How does a nanobody grip a surface that mixes acidic side chains, small residues on a helix and the backbone of a strand, each calling for a different chemical partner? That is the problem at this site on an HTH MarR-type domain-containing protein from Actinomycetes. All structures here are computer predictions, and each outcome is calculated from the modelled interface rather than measured.

Target sequence: MTTRAPADHASAPSQVPGTRPRLTGTGTSTGAGTVTGTAALAGERGPAPVPAAQARPSVLAGELRVAIGRSARRIRAERGEADLSEAQFGVLAALTAVGPMTPGALAEREHVRPPSMTRTVNSLVELGLVVKTGHPTDGRQITVALTSAGEAEVRETRRRRDAWLTRRLATLTSDERVLLVRAAELLRRIAAQ

Starting nanobody: EVQLVESGGGTVQPGGSLRLSCEVSGTDVSRSAAGWDRQAPGKQRELVATINRRGRILYADSVKGRFAISRDKDKNTVYLEMNNLKPEDTAVYYCDVAYKVPGTILSYQSWGQGTQVTVSS

Predicted starting complex, target first:
Amino acid sequence: MTTRAPADHASAPSQVPGTRPRLTGTGTSTGAGTVTGTAALAGERGPAPVPAAQARPSVLAGELRVAIGRSARRIRAERGEADLSEAQFGVLAALTAVGPMTPGALAEREHVRPPSMTRTVNSLVELGLVVKTGHPTDGRQITVALTSAGEAEVRETRRRRDAWLTRRLATLTSDERVLLVRAAELLRRIAAQ
Amino acid sequence: EVQLVESGGGTVQPGGSLRLSCEVSGTDVSRSAAGWDRQAPGKQRELVATINRRGRILYADSVKGRFAISRDKDKNTVYLEMNNLKPEDTAVYYCDVAYKVPGTILSYQSWGQGTQVTVSS
């Protein structure tokens, strides 16, 4: 009588045998990558109904965190030709949204420590993308403002990111894009709290 | 004290060309970021072209391929070559320079008085 417990049925079946089209590409990266640009044109059907359990807040939170994080990283990979760091672009974007700011206000808005913000601002001054001038109401303070070149860099980076995202959205169905409009509204609401 | 003097504007027919010049005094243009903006009557000022301190150039989409910005260290001058001009290019063109004040942490951006470009249809 063998008492060896079988390993549990721990391995789920790996995959349903594919009726899915195989992607064929000639490009591979070390560690295996797939070069594809055509699979999205195969006429994908709309999303399957979502089980109610997946909409529970505790379950949904993990899925959203991963999806949002990956999407944000991919969008940020589309940089302008200046190839600015996230910290550098964050300063330019803040100045675009708010106007001239002190380095202290920038550090607070960007959630970084003052010495890190000083280095970032100084690097942007060296690129000619911002200027540091006397504060309009306190001569001991410095105000950081965009130059024309800095404004151009923000516009170019945003144009590239939007162009990339537009191409990705064009691969979705009309119904899927409508869902994303609603999702974007909800995400703005959740983040505002 | 930085001063910028634009010249080279004028009236031209569609398809024509102009070269704008911006003579800079008080700072070294080769070590400065520079640019051109324009403002048509009743419209907001818009960026046309920029060149940063490291020489990276950006153009507005509306002028890309037709306009070229450059700096001349020997003449301390910023240029805008404008080719294949269109009536939509009619505006006052302003040069700007961003520069550092030597011996300080301060830096500024200065603009010229502008030069008129008119493209008559």
């Amino acid at each position: 009588m063998t008492t060896r417990a079988p390993a549990d049925h721990a391995s789920a079946p790996s995959q349903v045998p594919g009726t899915r089209p195989r992607l064929t590409g000639t490009g591979t990266s070390t560690g295996a990558g797939t070069v594809t640009g055509t699979a999205a044109l195969a006429g994908e059907r709309g999303p399957a109904p979502v089980p109610a359990a997946q909409a529970r807040p505790s379950v949904l939170a993990g899925e959203l965190r991963v999806a949002i994080g990956r999407s944000a990283r991919r969008i940020r990979a589309e940089r302008g030709e200046a190839d600015l760091s996230e910290a550098q672009f964050g300063v330019l974007a803040a100045l675009t949204a708010v106007g001239p700011m002190t380095p202290g206000a920038l550090a607070e808005r960007e959630h970084v420590r003052p010495p890190s913000m000083t280095r970032t601002v100084n690097s942007l001054v060296e690129l000619g993308l911002v200027v540091k001038t006397g504060h309009p109401t306190d001569g001991r303070q410095i105000t950081v403002a965009l130059t024309s070149a800095g404004e151009a860099e923000v516009r170019e980076t945003r144009r590239r990111r939007d162009a990339w995202l537009t191409r990705r959205l064009a691969t979705l169905t009309s119904d899927e894009r409508v869902l994303l409009v609603r999702a974007a509204e909800l995400l703005r609401r959740i983040a505002a709290q | 004290e930085v001063q910028l003097v634009e010249s080279g504007g004028g009236t031209v027919q569609p398809g024509g060309s102009l070269r704008l010049s911006c003579e800079v005094s008080g700072t070294d243009v080769s070590r400065s970021a520079a640019g051109w903006d324009r403002q048509a009557p009743g419209k907001q000022r818009e960026l046309v072209a920029t060149i940063n301190r490291r020489g990276r150039i950006l153009y507005a989409d509306s002028v890309k391929g037709r306009f070229a910005i450059s700096r001349d260290k020997d003449k301390n001058t910023v240029y805008l070559e404008m080719n294949n001009l269109k009536p939509e290019d009619t505006a006052v063109y302003y040069c700007d320079v961003a520069y550092k004040v030597p011996g300080t942490i301060l830096s500024y951006q200065s603009w010229g008085q502008g030069t008129q470009v008119t493209v008559s249809s």

Numbering runs sequentially along each chain, not by an antibody scheme. Each round makes swaps in the template, the best binder so far.

## Round 1: R56N + I105V

What does R56N + I105V do, when binder Arg56 touches target Ala82 and forms a salt bridge with Glu153, and binder Ile105 rests against target Lys132 and Ile142?

The pair is predicted to stabilize the complex and enters the template. Asn56 meets target Glu81, Val105 only grazes the old partners, and binder Arg54 gains a hydrogen bond to the backbone of target Ala82. The salt bridge seems dispensable, though neither swap can be credited alone.

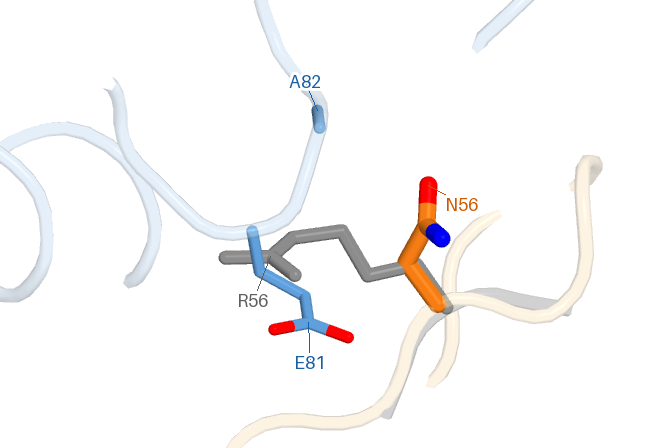
R56N near target Glu81 and Ala82, with the old binder laid onto the new pose, the old side chain gray, the new one orange and target residues blue. Dashes in these pictures mark polar contacts in a single prediction; the text goes by what most predictions agree on, which may be fewer bonds.

## Round 2: A33T + L106R

Binder Ala33 sits against target Gly128, and binder Leu106 against target Thr133. How does A33T + L106R fare?

It ranks far lower and is dropped. Thr33 keeps its contact, while Arg106 trades Thr133 for a hydrogen bond to the backbone of target Gly139. Binder Arg53 loses its backbone bond to target Leu127, a plausible cost that either swap might cause.

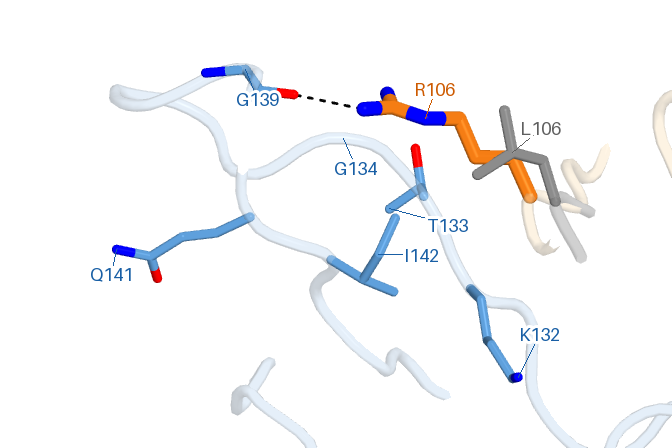
L106R near target Thr133, Gly139 and Ile142.

## Round 3: S107Y

What follows from S107Y, given that binder Ser107 touches target Val131 and hydrogen-bonds twice to the backbone of Lys132?

The predicted effect is strongly negative, so serine stays. No reliable pose emerges. Serine's small hydroxyl probably suits the close approach to this strand, where a ring is hard to fit.

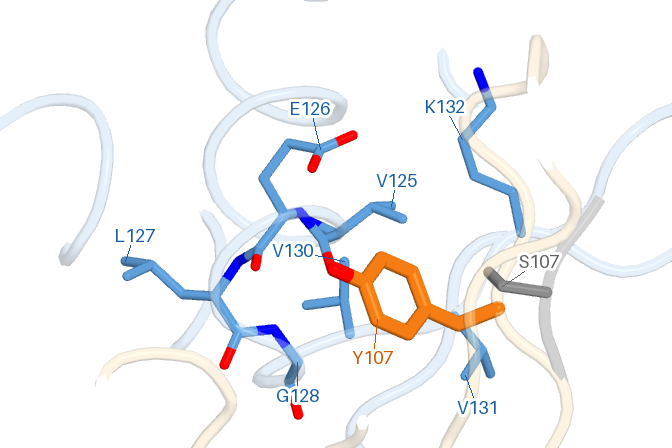
S107Y laid onto the earlier pose, near target Val130, Val131 and Lys132.

## Round 4: I57R

Binder Ile57 only brushes target Glu81. What comes of I57R?

This is a better predicted binder and becomes the template. Arg57 still hardly reaches Glu81, while binder Leu58 gains contact with target Glu153. A positive charge may suit this acidic neighborhood, but no new salt bridge confirms that.

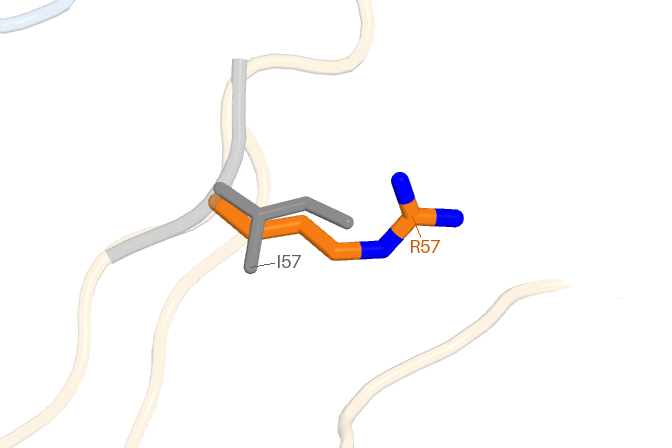
I57R, with no target residue close enough to draw.

## Round 5: R53H + S107I

Binder Arg53 lies along target Glu126, Leu127 and Gly128, with a salt bridge to the first and a backbone bond to the second, and binder Ser107 pairs with target Lys132. How does R53H + S107I compare?

It is predicted to destabilize the complex greatly and is discarded. The binder cannot be placed with confidence. Extra bulk at 107 would echo round 3, although histidine may contribute too.

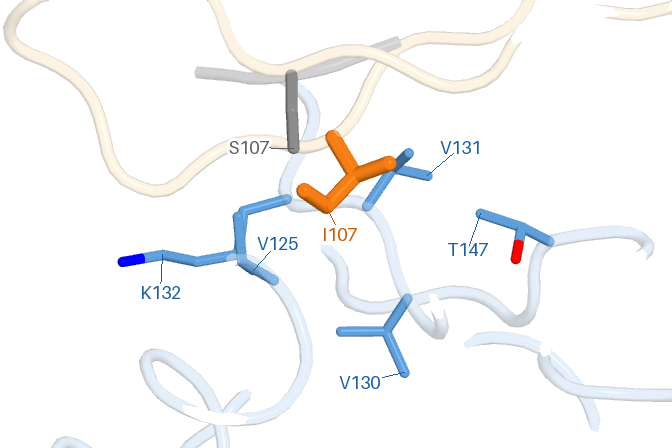
S107I laid onto the earlier pose, near target Val131 and Lys132.

## Round 6: Y108I

Where does Y108I rank, given that binder Tyr108 leans on target Thr133?

It ranks much lower, and tyrosine remains. Ile108 merely skims target Val131, and binder Gln109 loses a hydrogen bond to the backbone of target Ser148. The broad ring likely covers surface that a shorter, branched chain cannot reach.

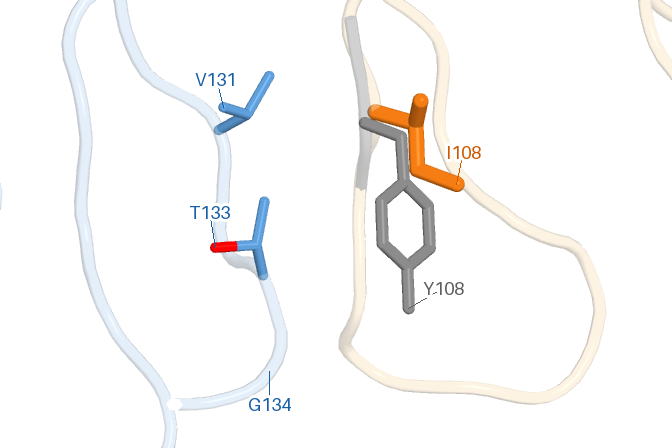
Y108I near target Val131, Thr133 and Gly134.

## Round 7: A98R

Binder Ala98 tucks against target Thr147. What happens with A98R?

The variant is a poorer predicted binder and is set aside. Arg98 keeps that contact and hydrogen-bonds to the backbone of target Gly128, but the pose shifts, and binder Ala33 and Thr50 lose packing. Making room for arginine apparently costs more than the new contacts return.

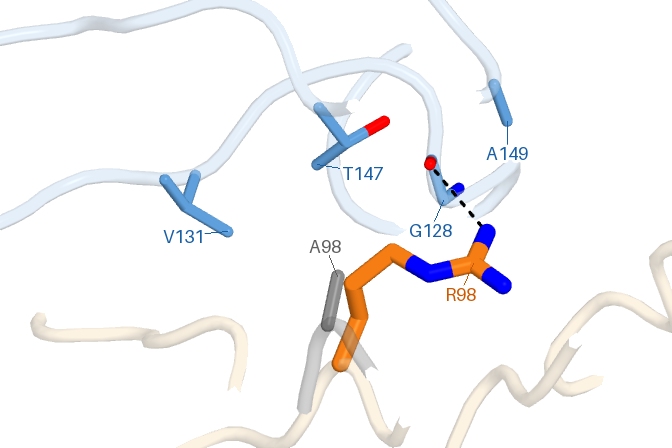
A98R near target Gly128 and Thr147.

## Round 8: D96E

What is the effect of D96E, where binder Asp96 hydrogen-bonds to target Ser148?

The predicted effect is sharply negative, so aspartate stays. Glu96 scarcely meets Ser148, binder Thr50 loses helix contacts, and binder Arg53 loses its backbone bond. Since the charge is unchanged, the extra length is the likely problem.

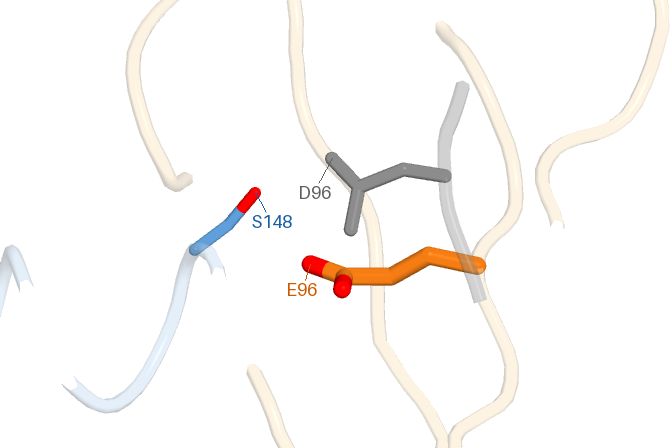
D96E beside target Ser148.

## Round 9: T50I + A98L

Binder Thr50 nestles against target Ser148, Ala149 and Ala152, and binder Ala98 against target Thr147. How does T50I + A98L do?

The pair ranks far below the template and is dropped. Without a dependable pose, crowding by the larger side chains is only a guess, and their effects cannot be separated.

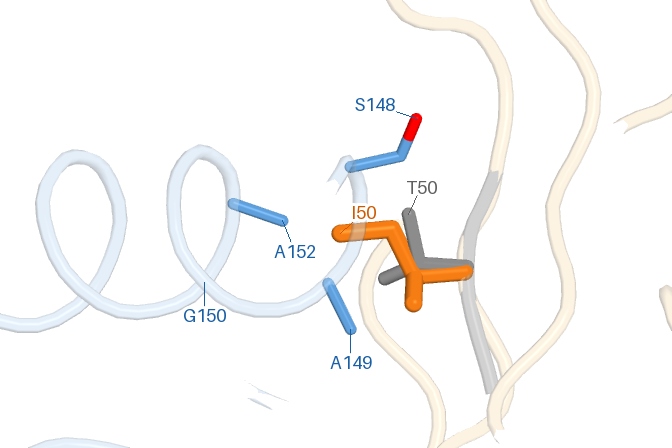
T50I laid onto the earlier pose, near target Ser148, Ala149 and Ala152.

## Round 10: R54V

With binder Arg54 resting on target Leu127, what does R54V bring?

The predicted effect is positive, and valine joins the template. Val54 keeps the contact, while binder Leu58 leaves target Glu153. A compact nonpolar group may be a more natural partner for leucine, though the contacts alone do not explain the gain.

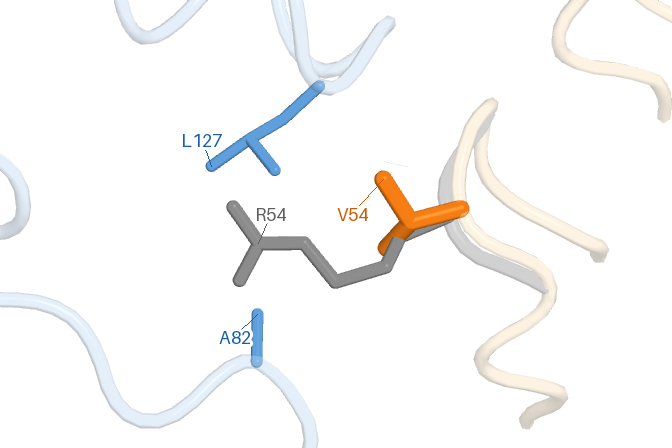
R54V near target Ala82 and Leu127.

## Round 11: R53I

Binder Arg53 now holds target Glu126 by both a salt bridge and a hydrogen bond to its backbone. What does R53I change?

The ranking is about level, and the template keeps arginine. Ile53 gives up both links but retains packing from target Glu126 to Gly128 and the backbone bond to Leu127. Those features seem to matter more than charge.

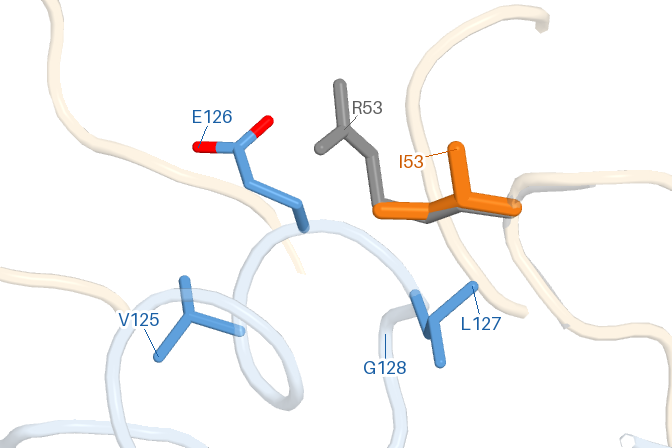
R53I near target Glu126, Leu127 and Gly128.

## Round 12: T50K

How does T50K play out where binder Thr50 meets target Ser148, Ala149 and Ala152?

Lysine is predicted to destabilize the complex severely and is not kept. No trustworthy pose results. These small helix residues probably let the binder approach too closely to accommodate a long, charged chain.

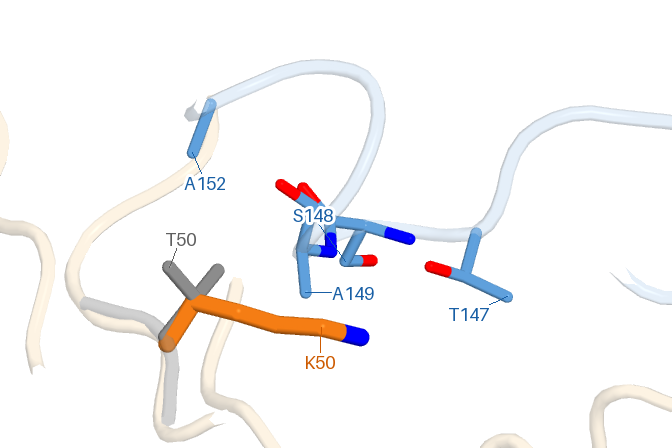
T50K laid onto the earlier pose, near target Ser148, Ala149 and Ala152.

## Round 13: V54R + L58N

Binder Val54 touches target Leu127, and binder Leu58 touches target Glu81, Ala152 and Glu156. What results from V54R + L58N?

The predicted effect is roughly neutral, so the template stands. Both positions keep their partners, Asn58 hydrogen-bonds to target Glu153, and binder Asp61 and Lys64 form salt bridges with target Arg159 and Glu156, respectively. These gains may offset the reversal of round 10.

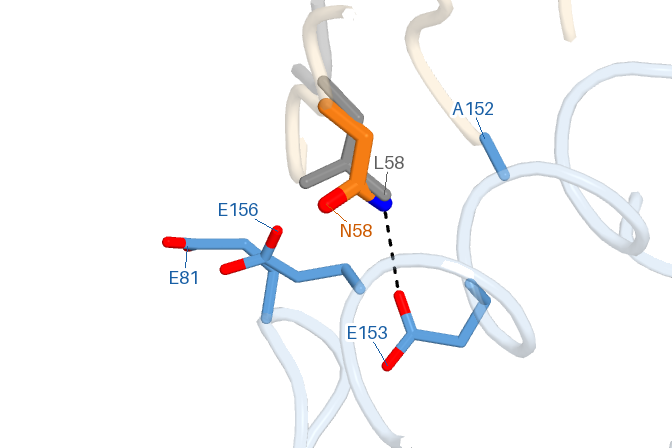
L58N near target Glu81, Ala152, Glu153 and Glu156.

## Round 14: L106F

What about L106F, where binder Leu106 lies on target Thr133?

It ranks about the same, and leucine stays. Phe106 holds Thr133 and also reaches target Gly134, suggesting that either nonpolar side chain is enough.

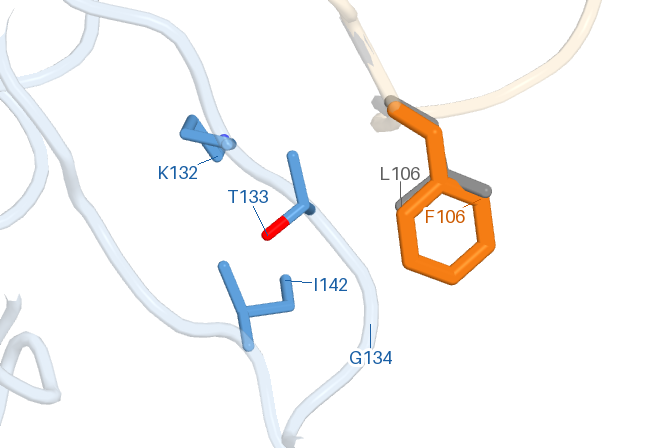
L106F near target Thr133 and Gly134.

## Round 15: R53Y

Binder Arg53 spans target Glu126 to Gly128. How does R53Y fare?

Tyrosine makes a poorer predicted binder and is not adopted. Like isoleucine, it keeps the backbone bond to target Leu127 and loses the polar links to Glu126. It also loses contact with Gly128, which may explain the difference.

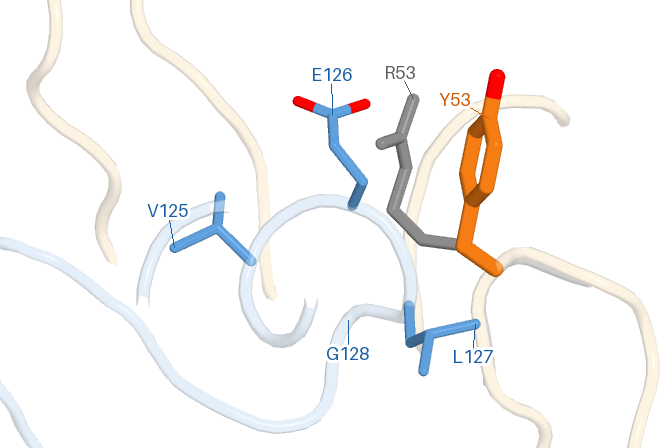
R53Y near target Glu126, Leu127 and Gly128.

## What does this target want?

The best design comes from round 10 and carries R54V + R56N + I57R + I105V. It ranks far higher than the start, and its interface is predicted with confidence.

Final nanobody: EVQLVESGGGTVQPGGSLRLSCEVSGTDVSRSAAGWDRQAPGKQRELVATINRVGNRLYADSVKGRFAISRDKDKNTVYLEMNNLKPEDTAVYYCDVAYKVPGTVLSYQSWGQGTQVTVSS

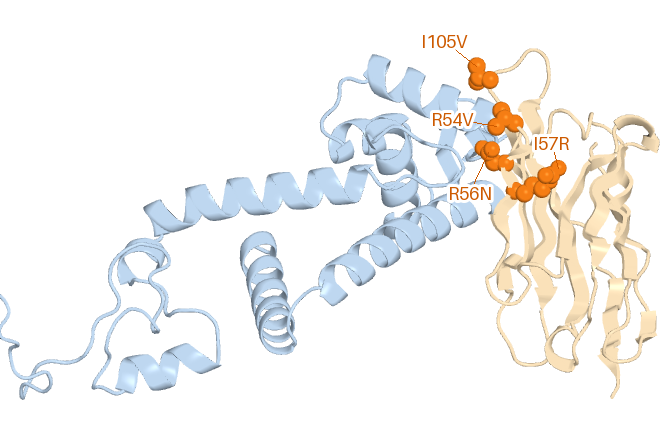
The final complex, with the target pale blue, the binder pale orange and side chains that differ from the start as orange spheres.

The predictions favor short side chains where the chains fit closely: binder Thr50, Asp96 and Ala98 against target Thr147 to Ala152, and binder Ser107 along the strand at target Lys132. Beside target Thr133, they favor binder Tyr108 and either leucine or phenylalanine at 106. Binder position 53 does best with arginine or isoleucine, which keep both the backbone bond and the contact with target Gly128.

The predicted gains lie around this core: valine at binder 54, arginine at 57, and Asn56 together with Val105. The predictions argue against enlarging the close-fitting residues, even with the same charge, and against new hydrogen bonds that come at the expense of existing packing.